The starting design is a 65-residue minibinder set against a NIPSNAP family protein from Micrococcales.

Target: MITCVVHYTIDPTELDAFEKFAREWIRLVTKHGGTHHGYFLPAEGASDQAEALFSFESLAAYEAYRERFGVDPEFIEADLIRDRSGCVIRYDRTFMRPLMQ

Starting design: GNEYALPGETEEQRRERRALVAEMRASREPKEVFLRFAKENPHLAEHLGRVFYLYAKANGIPLGQ

Structure prediction before any mutation:
């Protein structure tokens, strides 16, 4: 099991667009064999930080998932929500080993 | 040209692939071009999607996240 942790800096004035993007991404990860653990949105503290966590069985499984981006146009439609709104200013990804109780 | 050609391509697939690649190169919005081609040619959408994926990788177009 490998978990992708995505750290976002978002535009707080585009939070509605970010939420729409995030809902599509939760569905698409699940549709294509991953487990999405959710998006975590600003509540208290920084107004422009968000996180998402999702898991695959391995890095190879994650790469196979990535290769479906052209085959399923819904991925490209979700990308356009982000692109048109500018809701994501920057992001990074870290692949981590989950330690679950 | 034969850029981004996939094995076993039919004449219709070849024609639409060449048109898609040409239009994406001429556009500042290649994602929108691909979606229009896929909508207009639903029987070719998988073929064109594989072509689009190769094009996006070669041209540094970010996908996902």
């Amino acid at each position: 099991m490998i978990t992708c942790v995505v750290h976002y800096t978002i535009d707080p004035t585009e939070l509605d667009a970010f939420e729409k993007f995030a809902r599509e991404w939760i569905r698409l990860v699940t549709k294509h064999g991953g487990t999405h653990h959710g998006y975590f949105l600003p509540a208290e503290g920084a107004s422009d930080q968000a996180e998402a966590l999702f898991s695959f069985e391995s890095l190879a499984a994650y790469e196979a998932y990535r290769e479906r981006f052209g085959v399923d146009p819904e991925f490209i439609e979700a990308d356009l929500i982000r692109d048109r709104s500018g809701c994501v200013i920057r992001y990074d990804r870290t692949f981590m080993r989950p330690l679950m109780q | 040209g034969n850029e981004y050609a996939l094995p076993g391509e039919t004449e219709e697939q070849r024609r639409e692939r060449r048109a898609l690649v040409a239009e994406m190169r001429a556009s500042r919005e290649p994602k929108e071009v691909f979606l229009r081609f896929a909508k207009e040619n639903p029987h070719l959408a998988e073929h064109l999607g594989r072509v689009f994926y190769l094009y996006a990788k070669a041209n540094g177009i970010p996908l996902g996240q």

The binder's second and third helices lie against a helical stretch of the target. Binder K31, F34, L35 and F52 gather around target I76, while the binder's tail runs past target F69 and reaches Y91 on a strand.

Every structure here, and every gain, loss or tie, is estimated by computation rather than measured. Each design is made from, and compared with, the best so far, called the incumbent. Replacements always refer to binder residues.

## Design 1

Q: Binder R50, in helix 3, grazes target V71. L63, in the tail, rests on target F69 and hydrogen-bonds through its backbone to R66. What does R50I+L63H do?

A: Predicted binding is weaker, and no reliable pose emerges. Polar histidine may suit the nonpolar F69 surface poorly, but either replacement could be responsible.

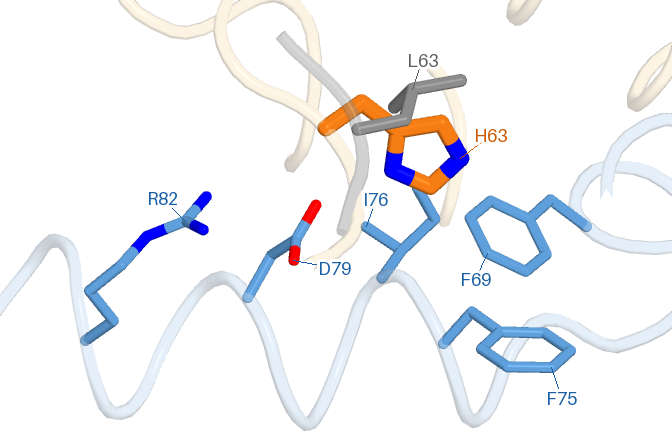
L63H beside target F69, I76 and D79, with the old side chain gray, the new one orange and target residues blue. These views use one predicted model apiece and draw its polar contacts as dashes; the text counts only contacts that most of the models share.

## Design 2

Q: In helix 2, K31 lies against target I76, D79 and L80 and forms salt bridges with D79 and D83, despite nearby positive R82. F34 covers target P73 and I76. How does K31L+F34Y fare?

A: The modelled interaction gets much weaker, leaving the binder's placement uncertain. Leucine cannot form salt bridges, and tyrosine brings a hydroxyl to a nonpolar patch; both may contribute.

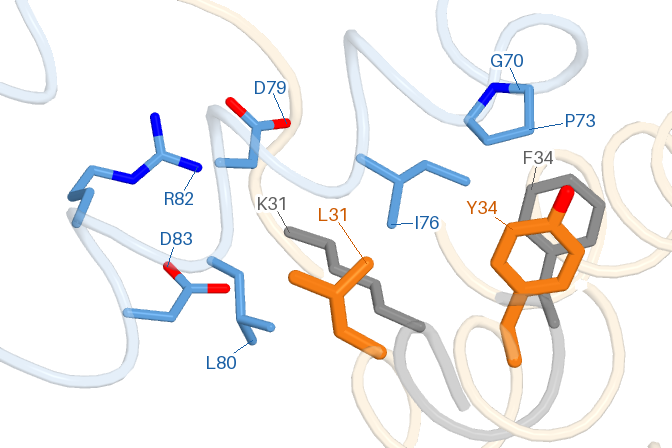
K31L+F34Y with target P73, I76, D79 and D83.

## Design 3

Q: F52, in helix 3, presses against target I76. What follows from F52K?

A: Predicted binding is far weaker, with no dependable pose. Trading an aromatic ring for a flexible, charged chain probably spoils the hydrophobic packing around I76.

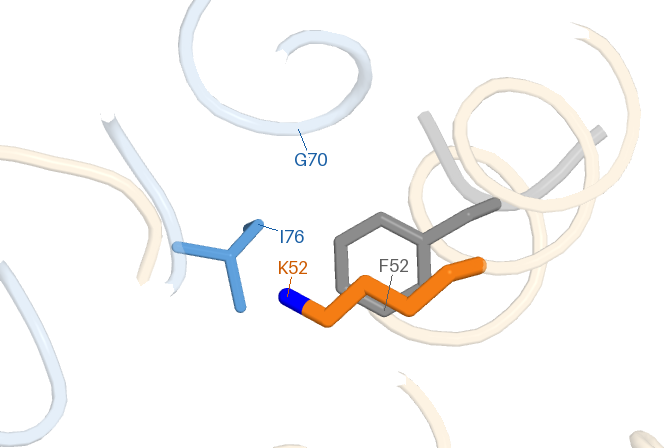
F52K with target G70 and I76.

## Design 4

Q: L63 contacts target F69 with its side chain and R66 with its backbone. Does L63I make a difference?

A: Predicted binding is about the same. Isoleucine still meets F69, though the backbone bond to R66 disappears. A similarly sized nonpolar residue apparently serves as well here, and the incumbent stays.

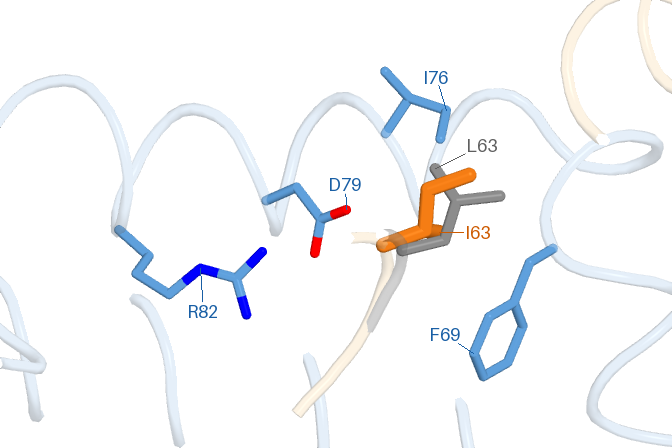
L63I with target F69, I76 and D79.

## Design 5

Q: In helix 2, E32 touches target L80 and forms a salt bridge with R84, while L35 sits on target P73, I76 and E77. What comes of E32R+L35R?

A: The modelled interaction gets weaker, and the pose becomes unreliable. Arginine at 32 would face a like charge in target R84, and at 35 it would bring charge onto a partly nonpolar surface. Either could outweigh any attraction to E77.

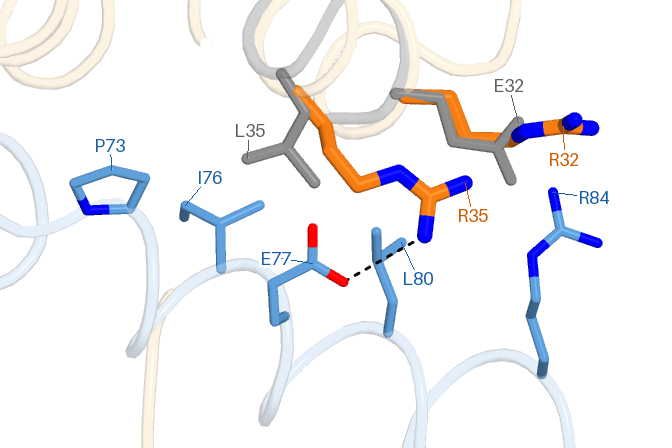
E32R+L35R with target P73, I76, E77 and R84.

## Design 6

Q: Again, E32 meets target L80 and R84, and L35 meets P73, I76 and E77. What about E32F+L35F?

A: Predicted binding is weaker, with no trustworthy placement. Phenylalanine cannot keep the salt bridge, and a rigid ring may fit poorly where leucine sat. The two effects cannot be separated.

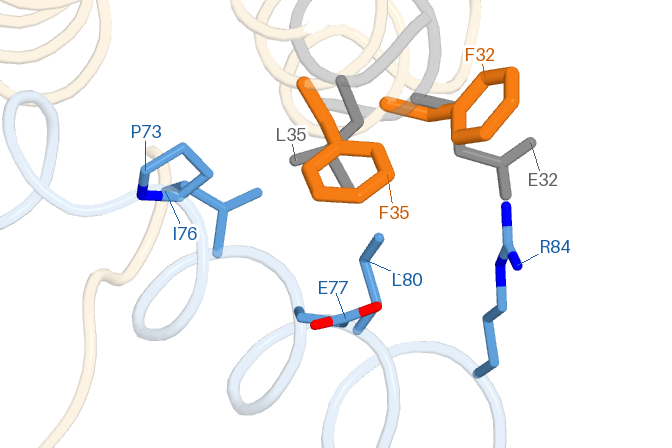
E32F+L35F with target P73, I76, L80 and R84.

## Design 7

Q: K31 runs along target I76 and L80 and pairs its charge with D79 and D83. How does K31V compare?

A: The modelled interaction gets far weaker, and no convincing pose remains. This lone replacement shows that position 31 matters in its own right. Valine, like leucine earlier, lacks the reach and positive charge that probably anchor lysine to the aspartates.

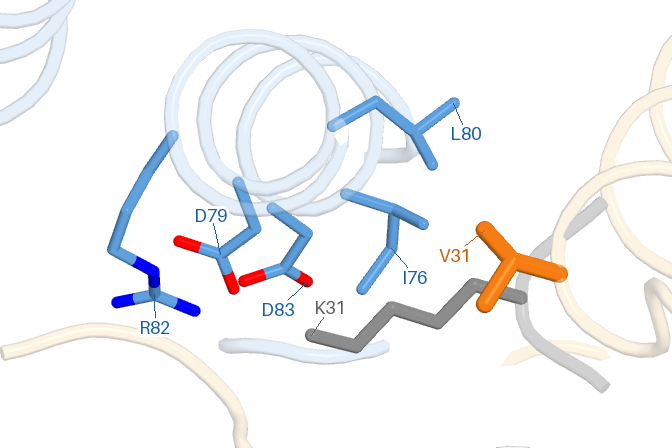
K31V with target I76, D79, L80 and D83.

## Design 8

Q: E32 touches target L80 and pairs with R84, and Q65, the binder's last residue, leans on target Y91. What is the effect of E32Q+Q65H?

A: The modelled interaction is essentially unchanged, so the incumbent stands. Q32 keeps L80 and hydrogen-bonds to R84. H65 lies against target W25 and F54, hydrogen-bonds to target Y65, and bonds through its backbone to R66. The salt bridge at 32 seems dispensable when a polar contact remains, although the histidine could be masking a loss.

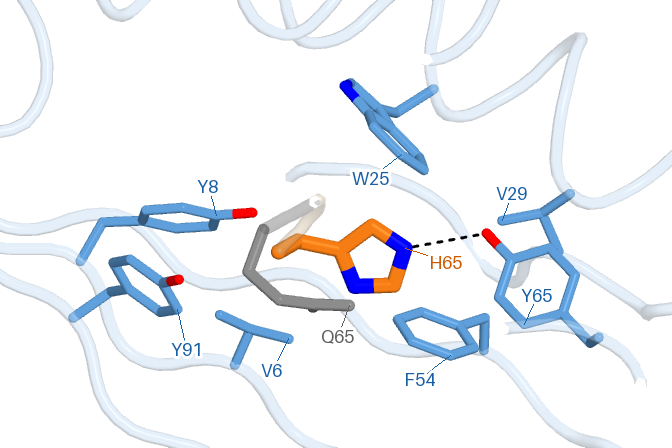
Q65H with target W25, F54, Y65 and Y91.

## Design 9

Q: A45, in helix 3, has no consistent contact with the target. What happens with A45V?

A: Predicted binding is stronger. Valine reaches target P73, probably extending the nonpolar contact that binder F34 and L35 make there. This design becomes the incumbent.

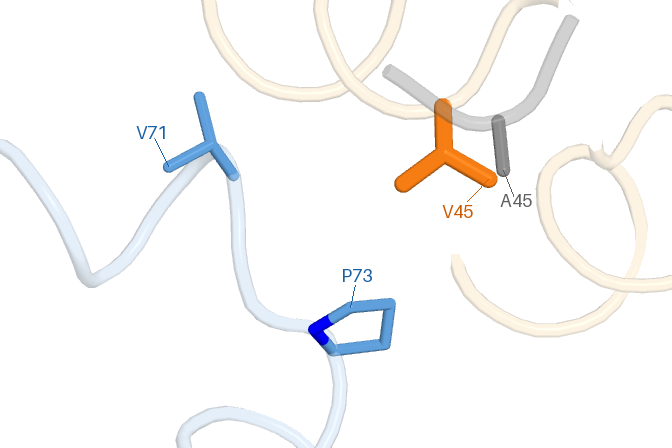
A45V with target V71 and P73.

## Design 10

Q: F52 rests on target I76, and in the new incumbent Q65 nestles among target V6, Y8, F21, W25 and Y91. Where does F52W+Q65P lead?

A: The modelled interaction gets weaker. W52 still meets I76, while P65 touches target W25 and F54 and makes a backbone hydrogen bond to R93. Other contacts appear, including a hydrogen bond from binder Y53 to target E63, but V45 loses P73. A bulkier ring or a stiffer tail may shift the binder's seating.

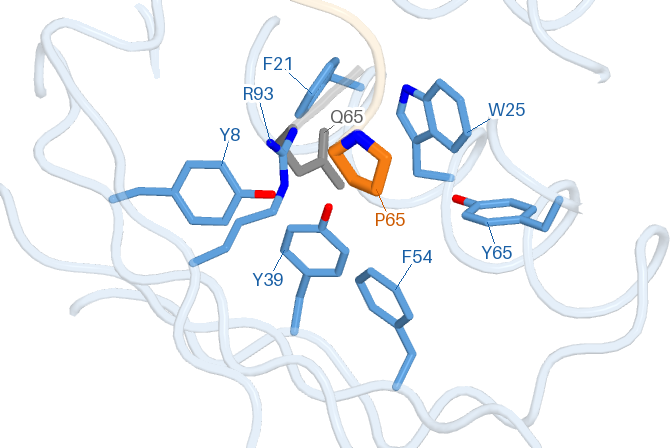
Q65P with target W25, F54 and R93.

## Design 11

Q: N2, in the binder's opening loop, makes no lasting target contact. Y53, in helix 3, lies against target R66 and E67. What does N2D+Y53K bring?

A: Predicted binding is much stronger, and both replacements join the incumbent. K53 forms a salt bridge with target E67, hydrogen-bonds to its backbone and touches G70. Binder E46 leaves target V71 to pair with R68, A38 reaches P73, and F52 adds G70, while L63 loses its R66 bond and F69 packing. Since D2 stays clear of the target, charge pairing along helix 3 is the likelier explanation, though neither replacement is tested alone.

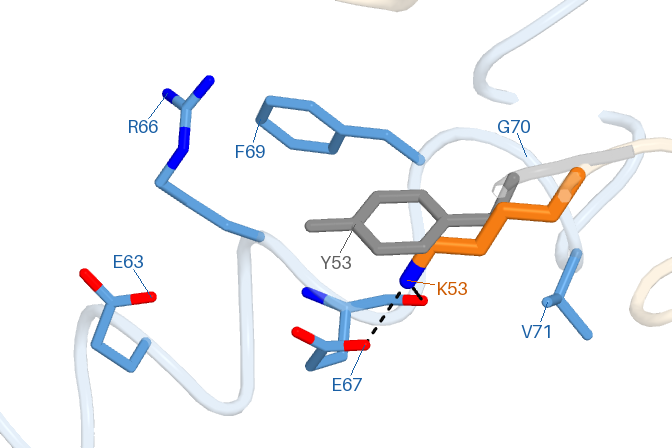
Y53K with target R66, E67 and G70.

## Design 12

Q: F34 covers target P73 and I76, and K53 engages target E67 and G70. What results from F34D+K53M?

A: The modelled interaction gets much weaker, and the pose is no longer credible. Aspartate puts a charge where a ring covers nonpolar residues, and methionine cannot pair with E67. Either loss might be enough.

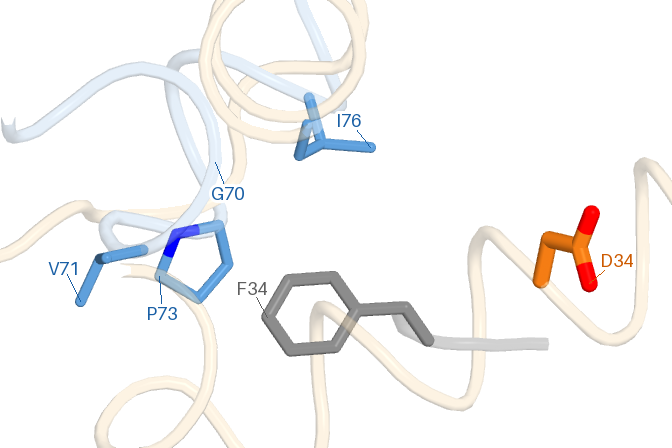
F34D, overlaid on the incumbent's pose, with target P73 and I76.

## Design 13

Q: L54, in helix 3, has no persistent target contact, and L63 now only brushes target F69, G70, I76 and D79. How does L54A+L63V turn out?

A: The modelled interaction gets stronger, making this the incumbent. V63 settles onto target F69, G70 and I76, and K53 gains V71. Compact valine may let the tail sit closer. A54 still makes no regular target contact, but it could help indirectly.

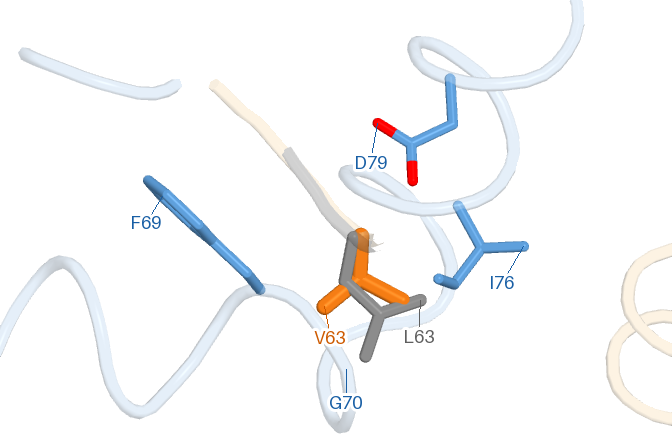
L63V with target F69, G70 and I76.

## Design 14

Q: E46, in helix 3, forms a salt bridge with target R68, and F52 lies over target G70 and I76. What does E46Y+F52Y do?

A: Predicted binding is far weaker, without a reliable pose. The charge pair is removed, and the hydroxyl added at 52 may lack room or a partner. Their shares of the loss are unknown.

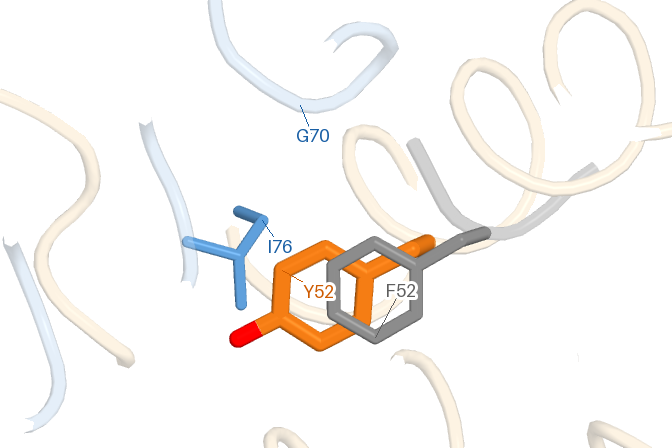
F52Y with target G70 and I76.

## Design 15

Q: R50 now rests on target V71, and V63 on target F69, G70 and I76. How does R50W+V63I fare?

A: The modelled interaction gets far weaker, and the binder's position is uncertain. Isoleucine at 63 is tolerated in design 4, which casts suspicion on bulky tryptophan. However, the tail has since shifted its contacts, so isoleucine may contribute too.

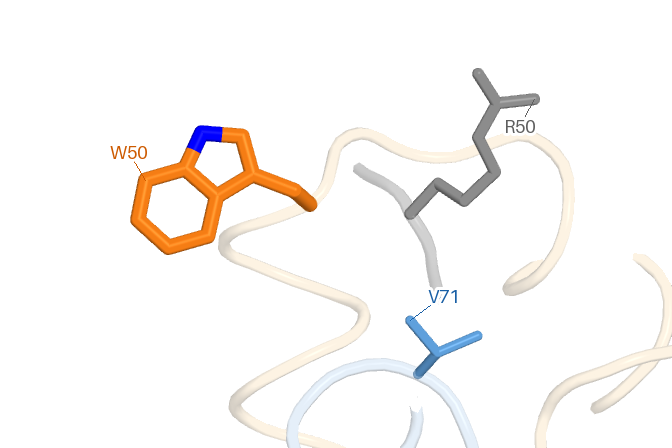
R50W, overlaid on the incumbent's pose, with target V71.

## Design 16

Q: F52 and V63 both contact target G70 and I76, and V63 also meets F69. What follows from F52V+V63F?

A: Predicted binding is much weaker. F63 keeps the same partners, but V52 has no stable hold on the target. Although binder E46 gains target V71, A38 loses P73, and K53 loses V71 and its bond to the E67 backbone. A ring in the tail apparently cannot stand in for one on helix 3.

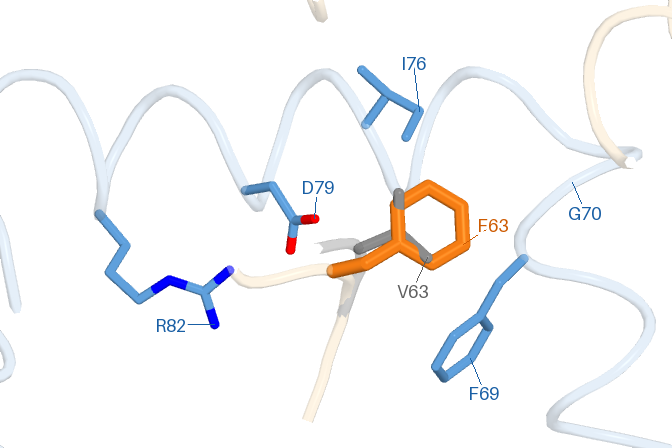
V63F with target F69, G70 and I76.

## Design 17

Q: E46 pairs with target R68, and F52 covers target G70 and I76. What comes of E46I+F52Q?

A: The modelled interaction gets much weaker. I46 only skims target V71, Q52 scarcely reaches G70 and I76, and binder A38 loses P73. Giving up a salt bridge and aromatic packing together probably loosens helix 3.

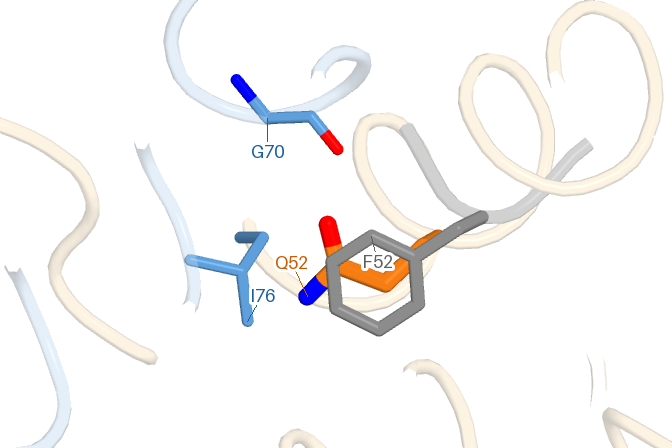
F52Q with target G70 and I76.

## The resulting binder

The best overall is design 13, carrying N2D+A45V+Y53K+L54A+L63V. Its predicted binding is far stronger than the starting design's, and its interface is modelled with confidence.

Final design: GDEYALPGETEEQRRERRALVAEMRASREPKEVFLRFAKENPHLVEHLGRVFKAYAKANGIPVGQ

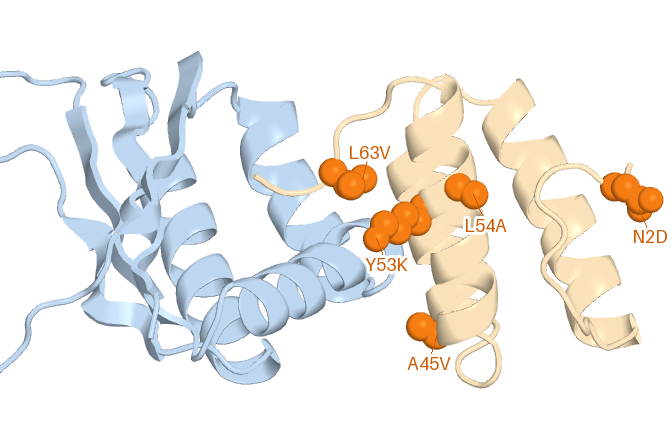
The final complex, with the target pale blue, the binder pale orange and side chains that differ from the start as orange spheres.

## What this target wants

The predictions favor nonpolar cover over target G70, P73 and I76. Binder F34, L35 and F52 supply it, supported by A38, a valine at 45 and a compact aliphatic residue at 63, which also meets target F69. Phenylalanine looks best at 52, where every design carrying a smaller, larger or more polar residue has weaker predicted binding, though only lysine is tested alone.

Around that patch, they favor complementary charges: binder K31 for target D79 and D83, K53 for E67, and E46 for R68. Position 32 appears to accept glutamate or glutamine facing target R84. At the tail's end, the backbone of G64 bonds to target D79 and R82, while Q65 hydrogen-bonds to Y8 and Y39 in an aromatic pocket; histidine also appears tolerable at 65.

The clearest things to avoid are removing the lysine at 31 and putting charge at 52. Paired replacements also caution against polar groups at 34, arginine or phenylalanine at 32 and 35, hydrophobic replacements for R50, and giving up the charges at 46 and 53.